Mutations in a minibinder against the lineage-specific thermal regulator protein

The binder covers a largely hydrophobic surface of the lineage-specific thermal regulator protein, formed by two helical stretches and a loop bearing leucines and an aspartate. All structures and binding outcomes described here are computed, and none comes from an experiment.

Target sequence: MRQTPPRKPDALQGTLDLLVLKTLSLGPEHGYGIAAHVQRASDDLLRMEEGSLYPALHRMEQAGWITASWQITDNNRRARVYRLARAGHKRLSDEQARWDRLADGVGRVMRFA

Starting binder, 67 residues: MSLREEFFEAFREALDKLPREKRMGFQIFAYLGYEEYKAAEAAGDREKAERILRELIRRFRRLAAAQ

Backbone model:
């Protein structure tokens, strides 16, 4: 039974998914590390809040695009580390195409200025 | 103040005034626009780079004023 209706991803959700998947294509990372990488790589223009990031990670894990495991850090503490799964590579490719269309649209807007 | 500094100032002002539900979309637009600027800079086209930043700044300020 659905607890809430399934929602089609909007452009913003697909962009968030792309940013996470792209980050993980560079290597495994914990949630804070994903957000930090995105913020750093985007010249601080993209900031992923925990209220948006962790629900997205949960959703992607349920979809099978990423996996998560607990790992022991250098300080002998545990951190939940995410990895890109095989299905995640296909999803990344699909989201990259959508992103390219969005970026082209923005570029056209800037040229009409 | 440099044009680049002016860009980030206008960005922060607009972001702070936007309703929470619109902030991520705005951040994406700003990021993609800034990437256009960086591409023009990398190509050595300084006139295009300046034009892009000025247009982004104009849009951010109009957005902030509309709130």
């Amino acid at each position: 039974m659905r607890q809430t209706p399934p929602r089609k991803p909007d452009a913003l959700q697909g962009t968030l998914d792309l940013l996470v998947l792209k980050t993980l294509s560079l290597g495994p990372e914990h949630g804070y590390g994903i957000a930090a990488h995105v913020q750093r790589a985007s010249d601080d223009l993209l900031r992923m809040e925990e209220g948006s990031l962790y629900p997205a990670l949960h959703r992607m894990e349920q979809a099978g695009w990423i996996t998560a495991s607990w790992q022991i850090t250098d300080n002998n503490r545990r951190a939940r580390v995410y990895r890109l799964a095989r299905a995640g590579h296909k999803r990344l490719s699909d989201e990259q195409a959508r992103w390219d269309r969005l970026a082209d649209g923005v570029g056209r807007v800037m040229r009409f200025a | 103040m440099s044009l680049r500094e002016e860009f980030f100032e206008a960005f922060r002002e607009a972001l702070d005034k936007l309703p929470r539900e619109k902030r991520m979309g705005f951040q994406i637009f700003a990021y993609l626009g800034y990437e256009e600027y960086k591409a023009a800079e990398a190509a050595g086209d300084r006139e295009k780079a300046e034009r892009i930043l000025r247009e982004l700044i104009r849009r951010f300020r109009r957005l902030a004023a509309a709130q």

The binder's second helix supplies most of the starting interface. Its I28, Y31 and L32 gather around target W99, and its K38 forms a salt bridge with target D43. From the first helix, F7, F8 and F11 rest on target L45, while the third helix reaches target M110. Each design is made from, and compared with, the best one so far, called the reference. Mutated positions always belong to the binder.

1. With M to F at position 24 and I to M at position 52, the design is predicted to bind better than the start. M24 touches only target L12, whereas the ring also reaches T15, L16 and L19. M52 turns a marginal contact into packing against target M110 and R111. Either gain could contribute, and both mutations are kept.

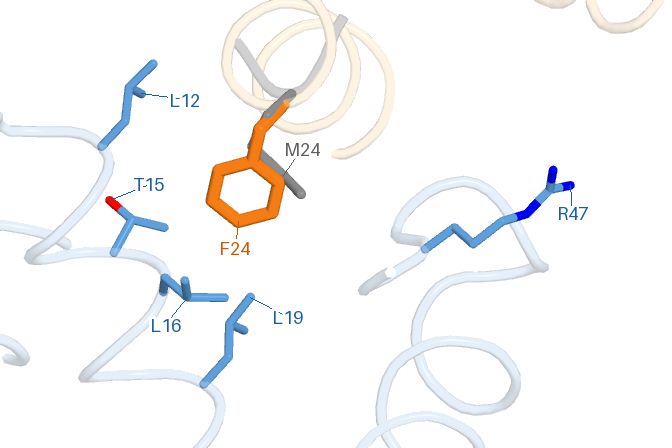
M to F at position 24 beside target L12, T15, L16 and L19, with the old side chain gray, the new one orange and target residues blue. Each close-up shows one of several predicted models, with close polar atoms joined by dashes; only those that persist from model to model count as bonds in the text.

2. Changing Y to W at position 34 and E to K at position 36 gives a better predicted binder. W34 stays on target L45 and adds a hydrogen bond to D43, a natural partner for the indole NH. K36 trades a salt bridge with target R111 for a hydrogen bond to the A103 backbone. The pair carries forward, with their contributions unseparated.

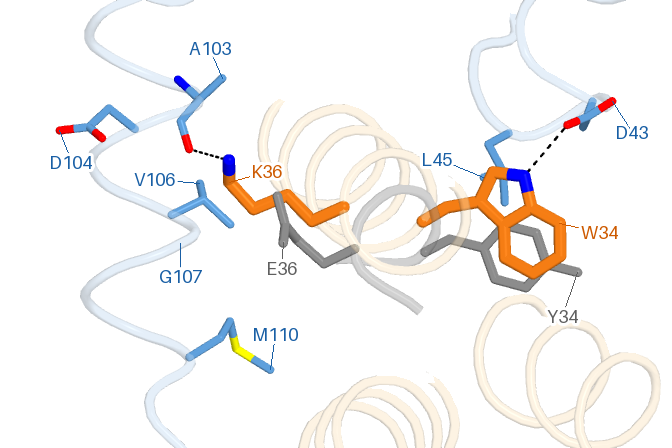
Y to W at position 34 and E to K at position 36, with target D43, L45, A103 and G107.

3. The design with W to Y at position 34 and R to Y at position 59 scores about level with the reference, which is retained. The hydrogen bond to target D43 disappears, as does the packing of position 59 on target M110. The contacts do not explain why these losses cost so little.

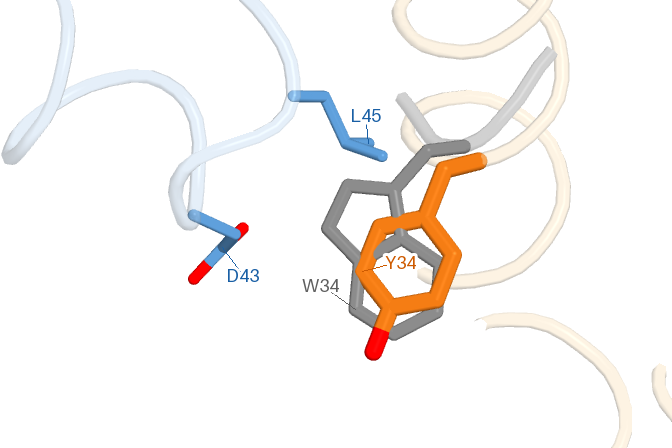
W to Y at position 34, next to target D43 and L45.

4. G to L at position 25 and L to F at position 32 make a far poorer predicted binder, and both are discarded. In the reference, G25 grazes target L12, and L32 nestles among target W99, L102, A103 and V106. The variant cannot be placed reliably on the target. Both side chains grow, so crowding is a possible cause.

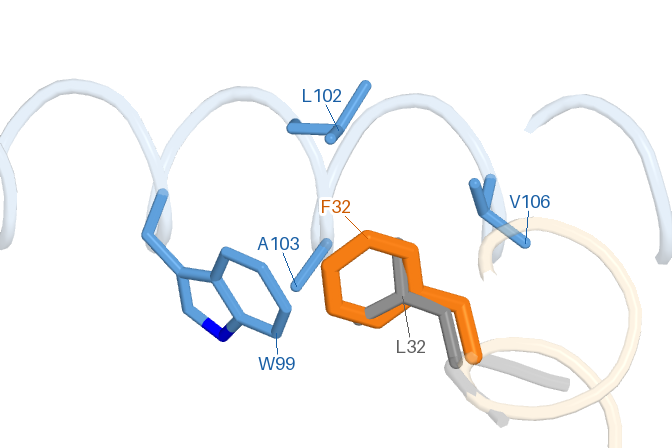
L to F at position 32, with target W99, L102, A103 and V106.

5. With F to I at position 29 and G to Y at position 33, the design scores below the reference and is dropped. Y33 takes over the contacts F29 made with target V106 and M110, but binder K36 loses its backbone hydrogen bond to target A103. Covering the same patch from another position appears not to be equivalent.

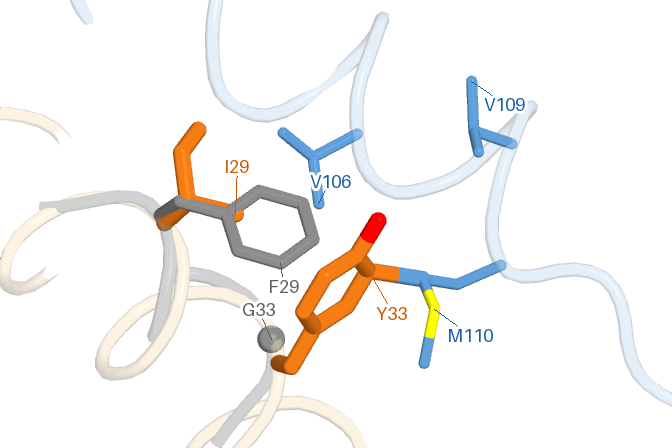
F to I at position 29 and G to Y at position 33, near target V106 and M110.

6. Combining Y to A at position 31 with W to Y at position 34 yields a poorer predicted binder, so the reference stands. Alanine still meets target L45 and L46 but cannot reach S42 or W99, and Y34 lacks the hydrogen bond to target D43. Since design 3 tolerates Y34, loss of the ring at position 31 is the likelier cause.

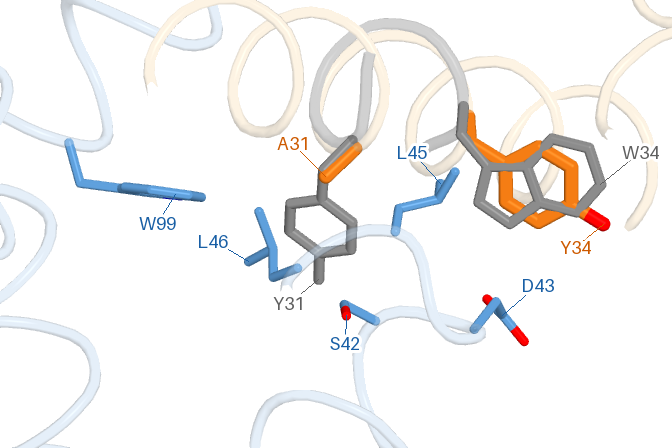
Y to A at position 31 and W to Y at position 34, with target S42, D43, L45, L46 and W99.

7. A design carrying F to Y at position 8, G to E at position 25 and R to Y at position 59 scores above the reference and replaces it. Y8 keeps a ring on target L45, and its hydroxyl allows a hydrogen bond to the D43 backbone. E25 lies against target L12, and Y59 against target M110. These contacts apparently outweigh the hydrogen bonds lost by binder Q27 and K36, though no single mutation can be credited.

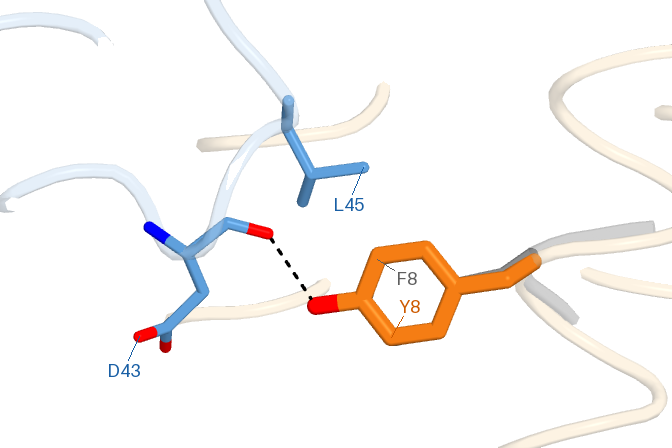
F to Y at position 8, beside target D43 and L45.

8. After Y to Q at position 31 and M to V at position 52, the design is predicted to bind far worse and is set aside. It adopts a different pose, with Q31 against target T15, W99 and F112, away from the loop, and V52 without a stable partner. As in design 6, the tyrosine may be needed to span the loop and target W99.

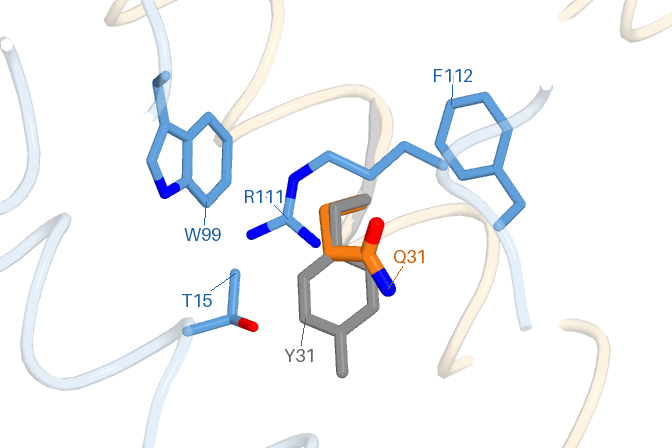
Y to Q at position 31, with the old binder laid onto the new pose near target T15, W99 and F112.

9. E to I at position 25 and F to I at position 29 produce a poorer predicted binder, and neither is kept. Although more hydrophobic than glutamate, I25 only brushes target L12. I29 holds target V106 but loses M110. Shorter reach at both positions may account for the result.

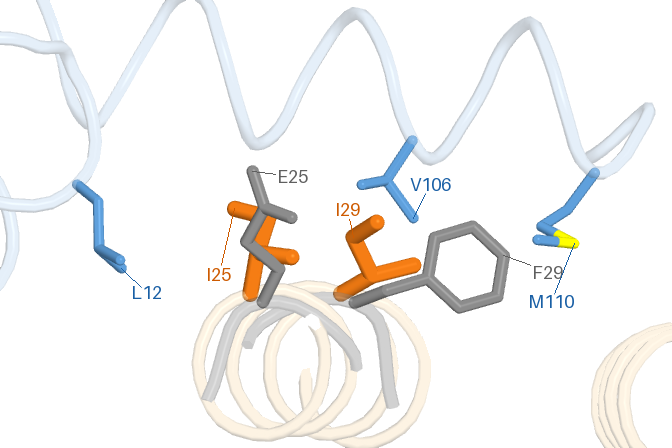
E to I at position 25 and F to I at position 29, with target L12, V106 and M110.

10. The single mutation F to W at position 24 gives a better predicted binder, which becomes the reference. The indole retains target L16 and L19, extends to L46 and M48, and forms a hydrogen bond with T15. The gain belongs to this mutation, probably because one large side chain now engages both helix and loop. It comes even though binder R12 now lies near the like-charged target R47.

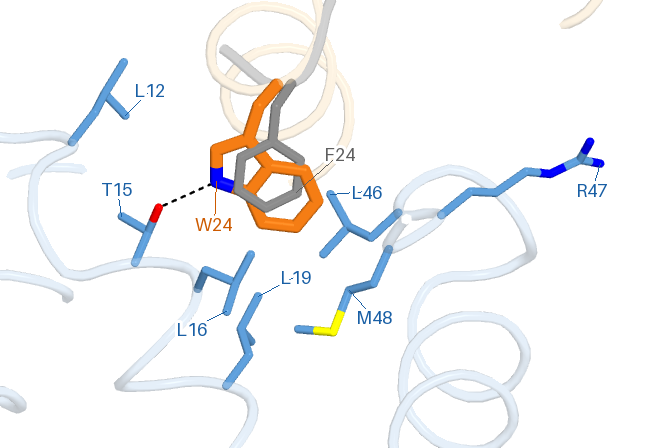
F to W at position 24, among target T15, L16, L19, L46 and M48.

11. With L to I at position 32 and E to L at position 55, the design is predicted to bind better, and both mutations are adopted. I32 meets target W99, L102, A103 and V106 just as leucine does, and position 55 remains at the fringe of target M110. The contacts offer no clear explanation.

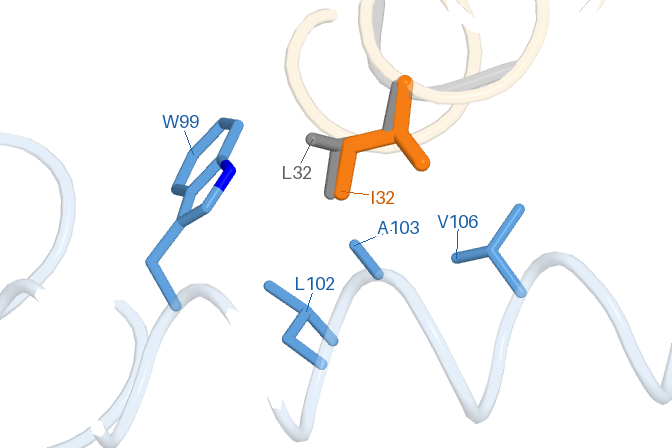
L to I at position 32, among target W99, L102, A103 and V106.

12. Introducing I to E at position 32 and K to T at position 38 puts the design's score far below that of the reference, which stays. The pose shifts, and E32 leaves target L102, A103 and V106 to form a hydrogen bond with T15. T38 cannot keep the salt bridge to target D43. A charge facing a hydrophobic patch and a lost ion pair are both plausible costs.

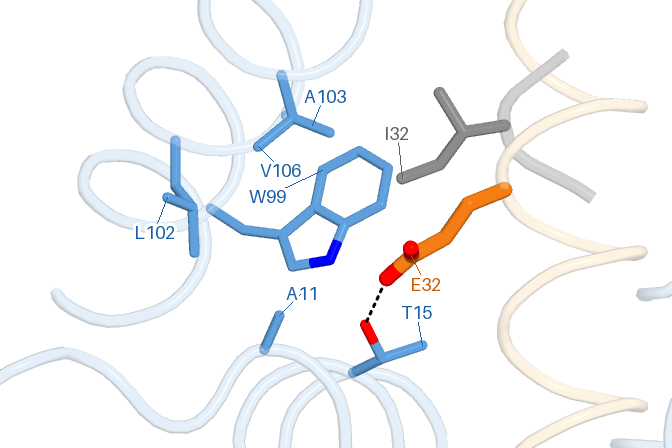
I to E at position 32, with target T15, W99, L102, A103 and V106.

13. The design with F to L at position 11 and R to D at position 20 is predicted to bind far worse and is discarded. The smaller L11 scarcely reaches target L45, and binder Q27 loses a hydrogen bond to the backbone of target R47. Position 20 has no lasting target contact in either form, although an indirect effect of its charge reversal remains possible.

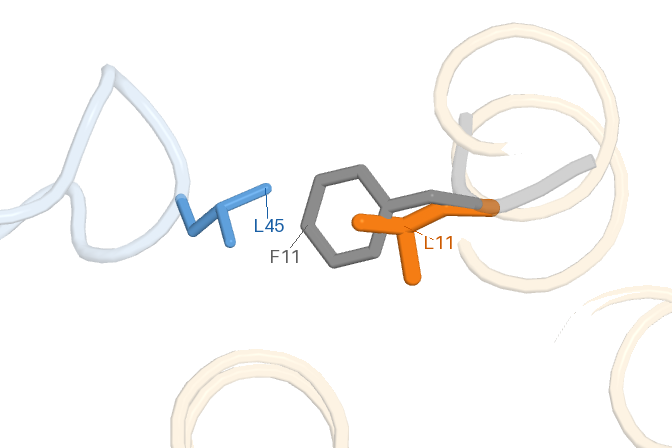
F to L at position 11, beside target L45.

14. Q to K at position 27 and Y to G at position 31 make a much poorer predicted binder, leaving the reference unchanged. No dependable pose emerges. The mutations replace a glutamine bonded to the backbone of target R47 and remove the ring that meets target S42, L45, L46 and W99. Glycine may also destabilize the binder's helix.

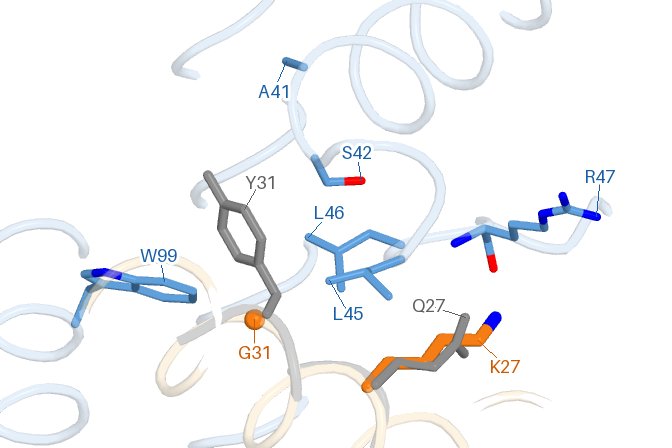
Q to K at position 27 and Y to G at position 31, laid onto the earlier pose beside target S42, L45, L46, R47 and W99.

15. With E to Q at position 21 and W to Y at position 24, the design scores far below the reference and is dropped. Y24 keeps target L16 and M48 but loses L12, L19, L46 and the hydrogen bond to T15. Q21 merely skims target L12, so the smaller ring is the more probable cause, consistent with design 10.

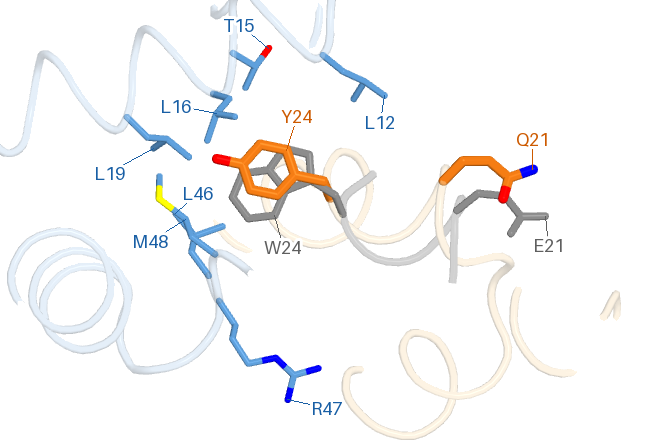
E to Q at position 21 and W to Y at position 24, with target L12, T15, L16, L19, L46 and M48.

16. A far poorer predicted binder results from F to S at position 29 and I to V at position 32, and neither carries forward. The pose shifts, S29 lets go of target V106, and V32 retains only target W99. Together, the smaller side chains seem to leave too little nonpolar surface to hold this target helix.

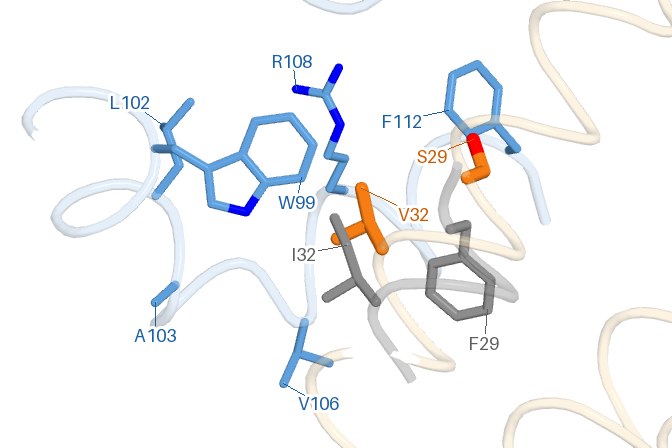
F to S at position 29 and I to V at position 32, with target W99, L102, A103 and V106.

17. Given F to L at position 7 and I to Y at position 28, the design is predicted to bind far worse, and the reference stands. Originally F7 rests on target L45, and I28 fits among target T15, L46 and W99. The variant's placement is too uncertain to assign contacts. Tyrosine may be too bulky for that space, or leucine may cover L45 less well.

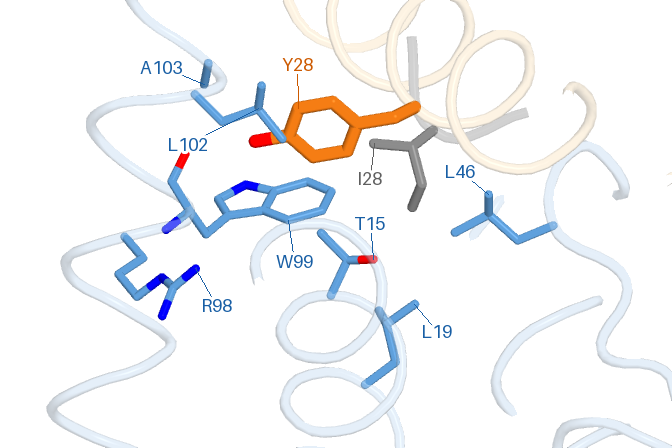
I to Y at position 28, laid onto the earlier pose among target T15, L46 and W99.

Design 11 is the best overall. It is predicted to bind far better than the start, has a confidently modelled interface, and accumulates the changes from designs 1, 2, 7, 10 and 11.

Final binder: MSLREEFYEAFREALDKLPREKRWEFQIFAYIGWEKYKAAEAAGDREKAERMLRLLIRYFRRLAAAQ

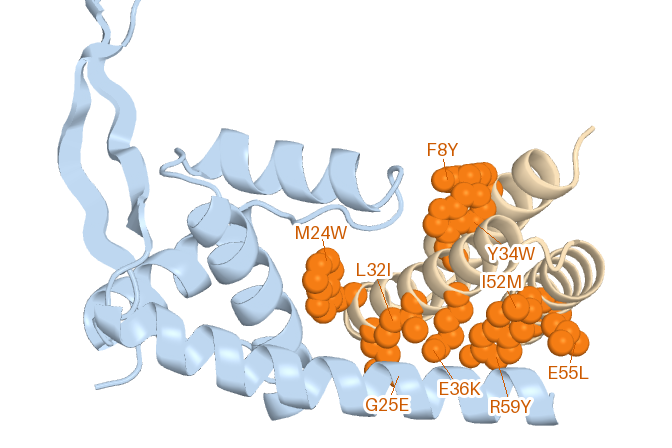
The whole final complex, with the target pale blue, the binder pale orange and side chains that differ from the start as orange spheres.

The predictions favor a binder helix with a closely fitted hydrophobic face. Position 24 does best with tryptophan, which spans target L12, L16, L19, L46 and M48 and bonds to T15. Tyrosine at 31 links the target loop to W99. Medium-sized aliphatic side chains suit positions 28 and 32, both isoleucine in the best design, and phenylalanine at 29 covers target V106.

At the target loop, the predictions favor aromatic rings at binder positions 7, 8, 11 and 34 around L45, together with polar partners: binder Y8, W34 and K38 for target D43, and binder Q27 for the backbone of target R47. The third helix makes no firm contact in the final model.

Changes to avoid, mostly inferred from paired mutations, are removing the ring at 7, 11, 29 or 31, shrinking it at 24, placing an aromatic at 28 or 32, and making position 32 smaller or charged.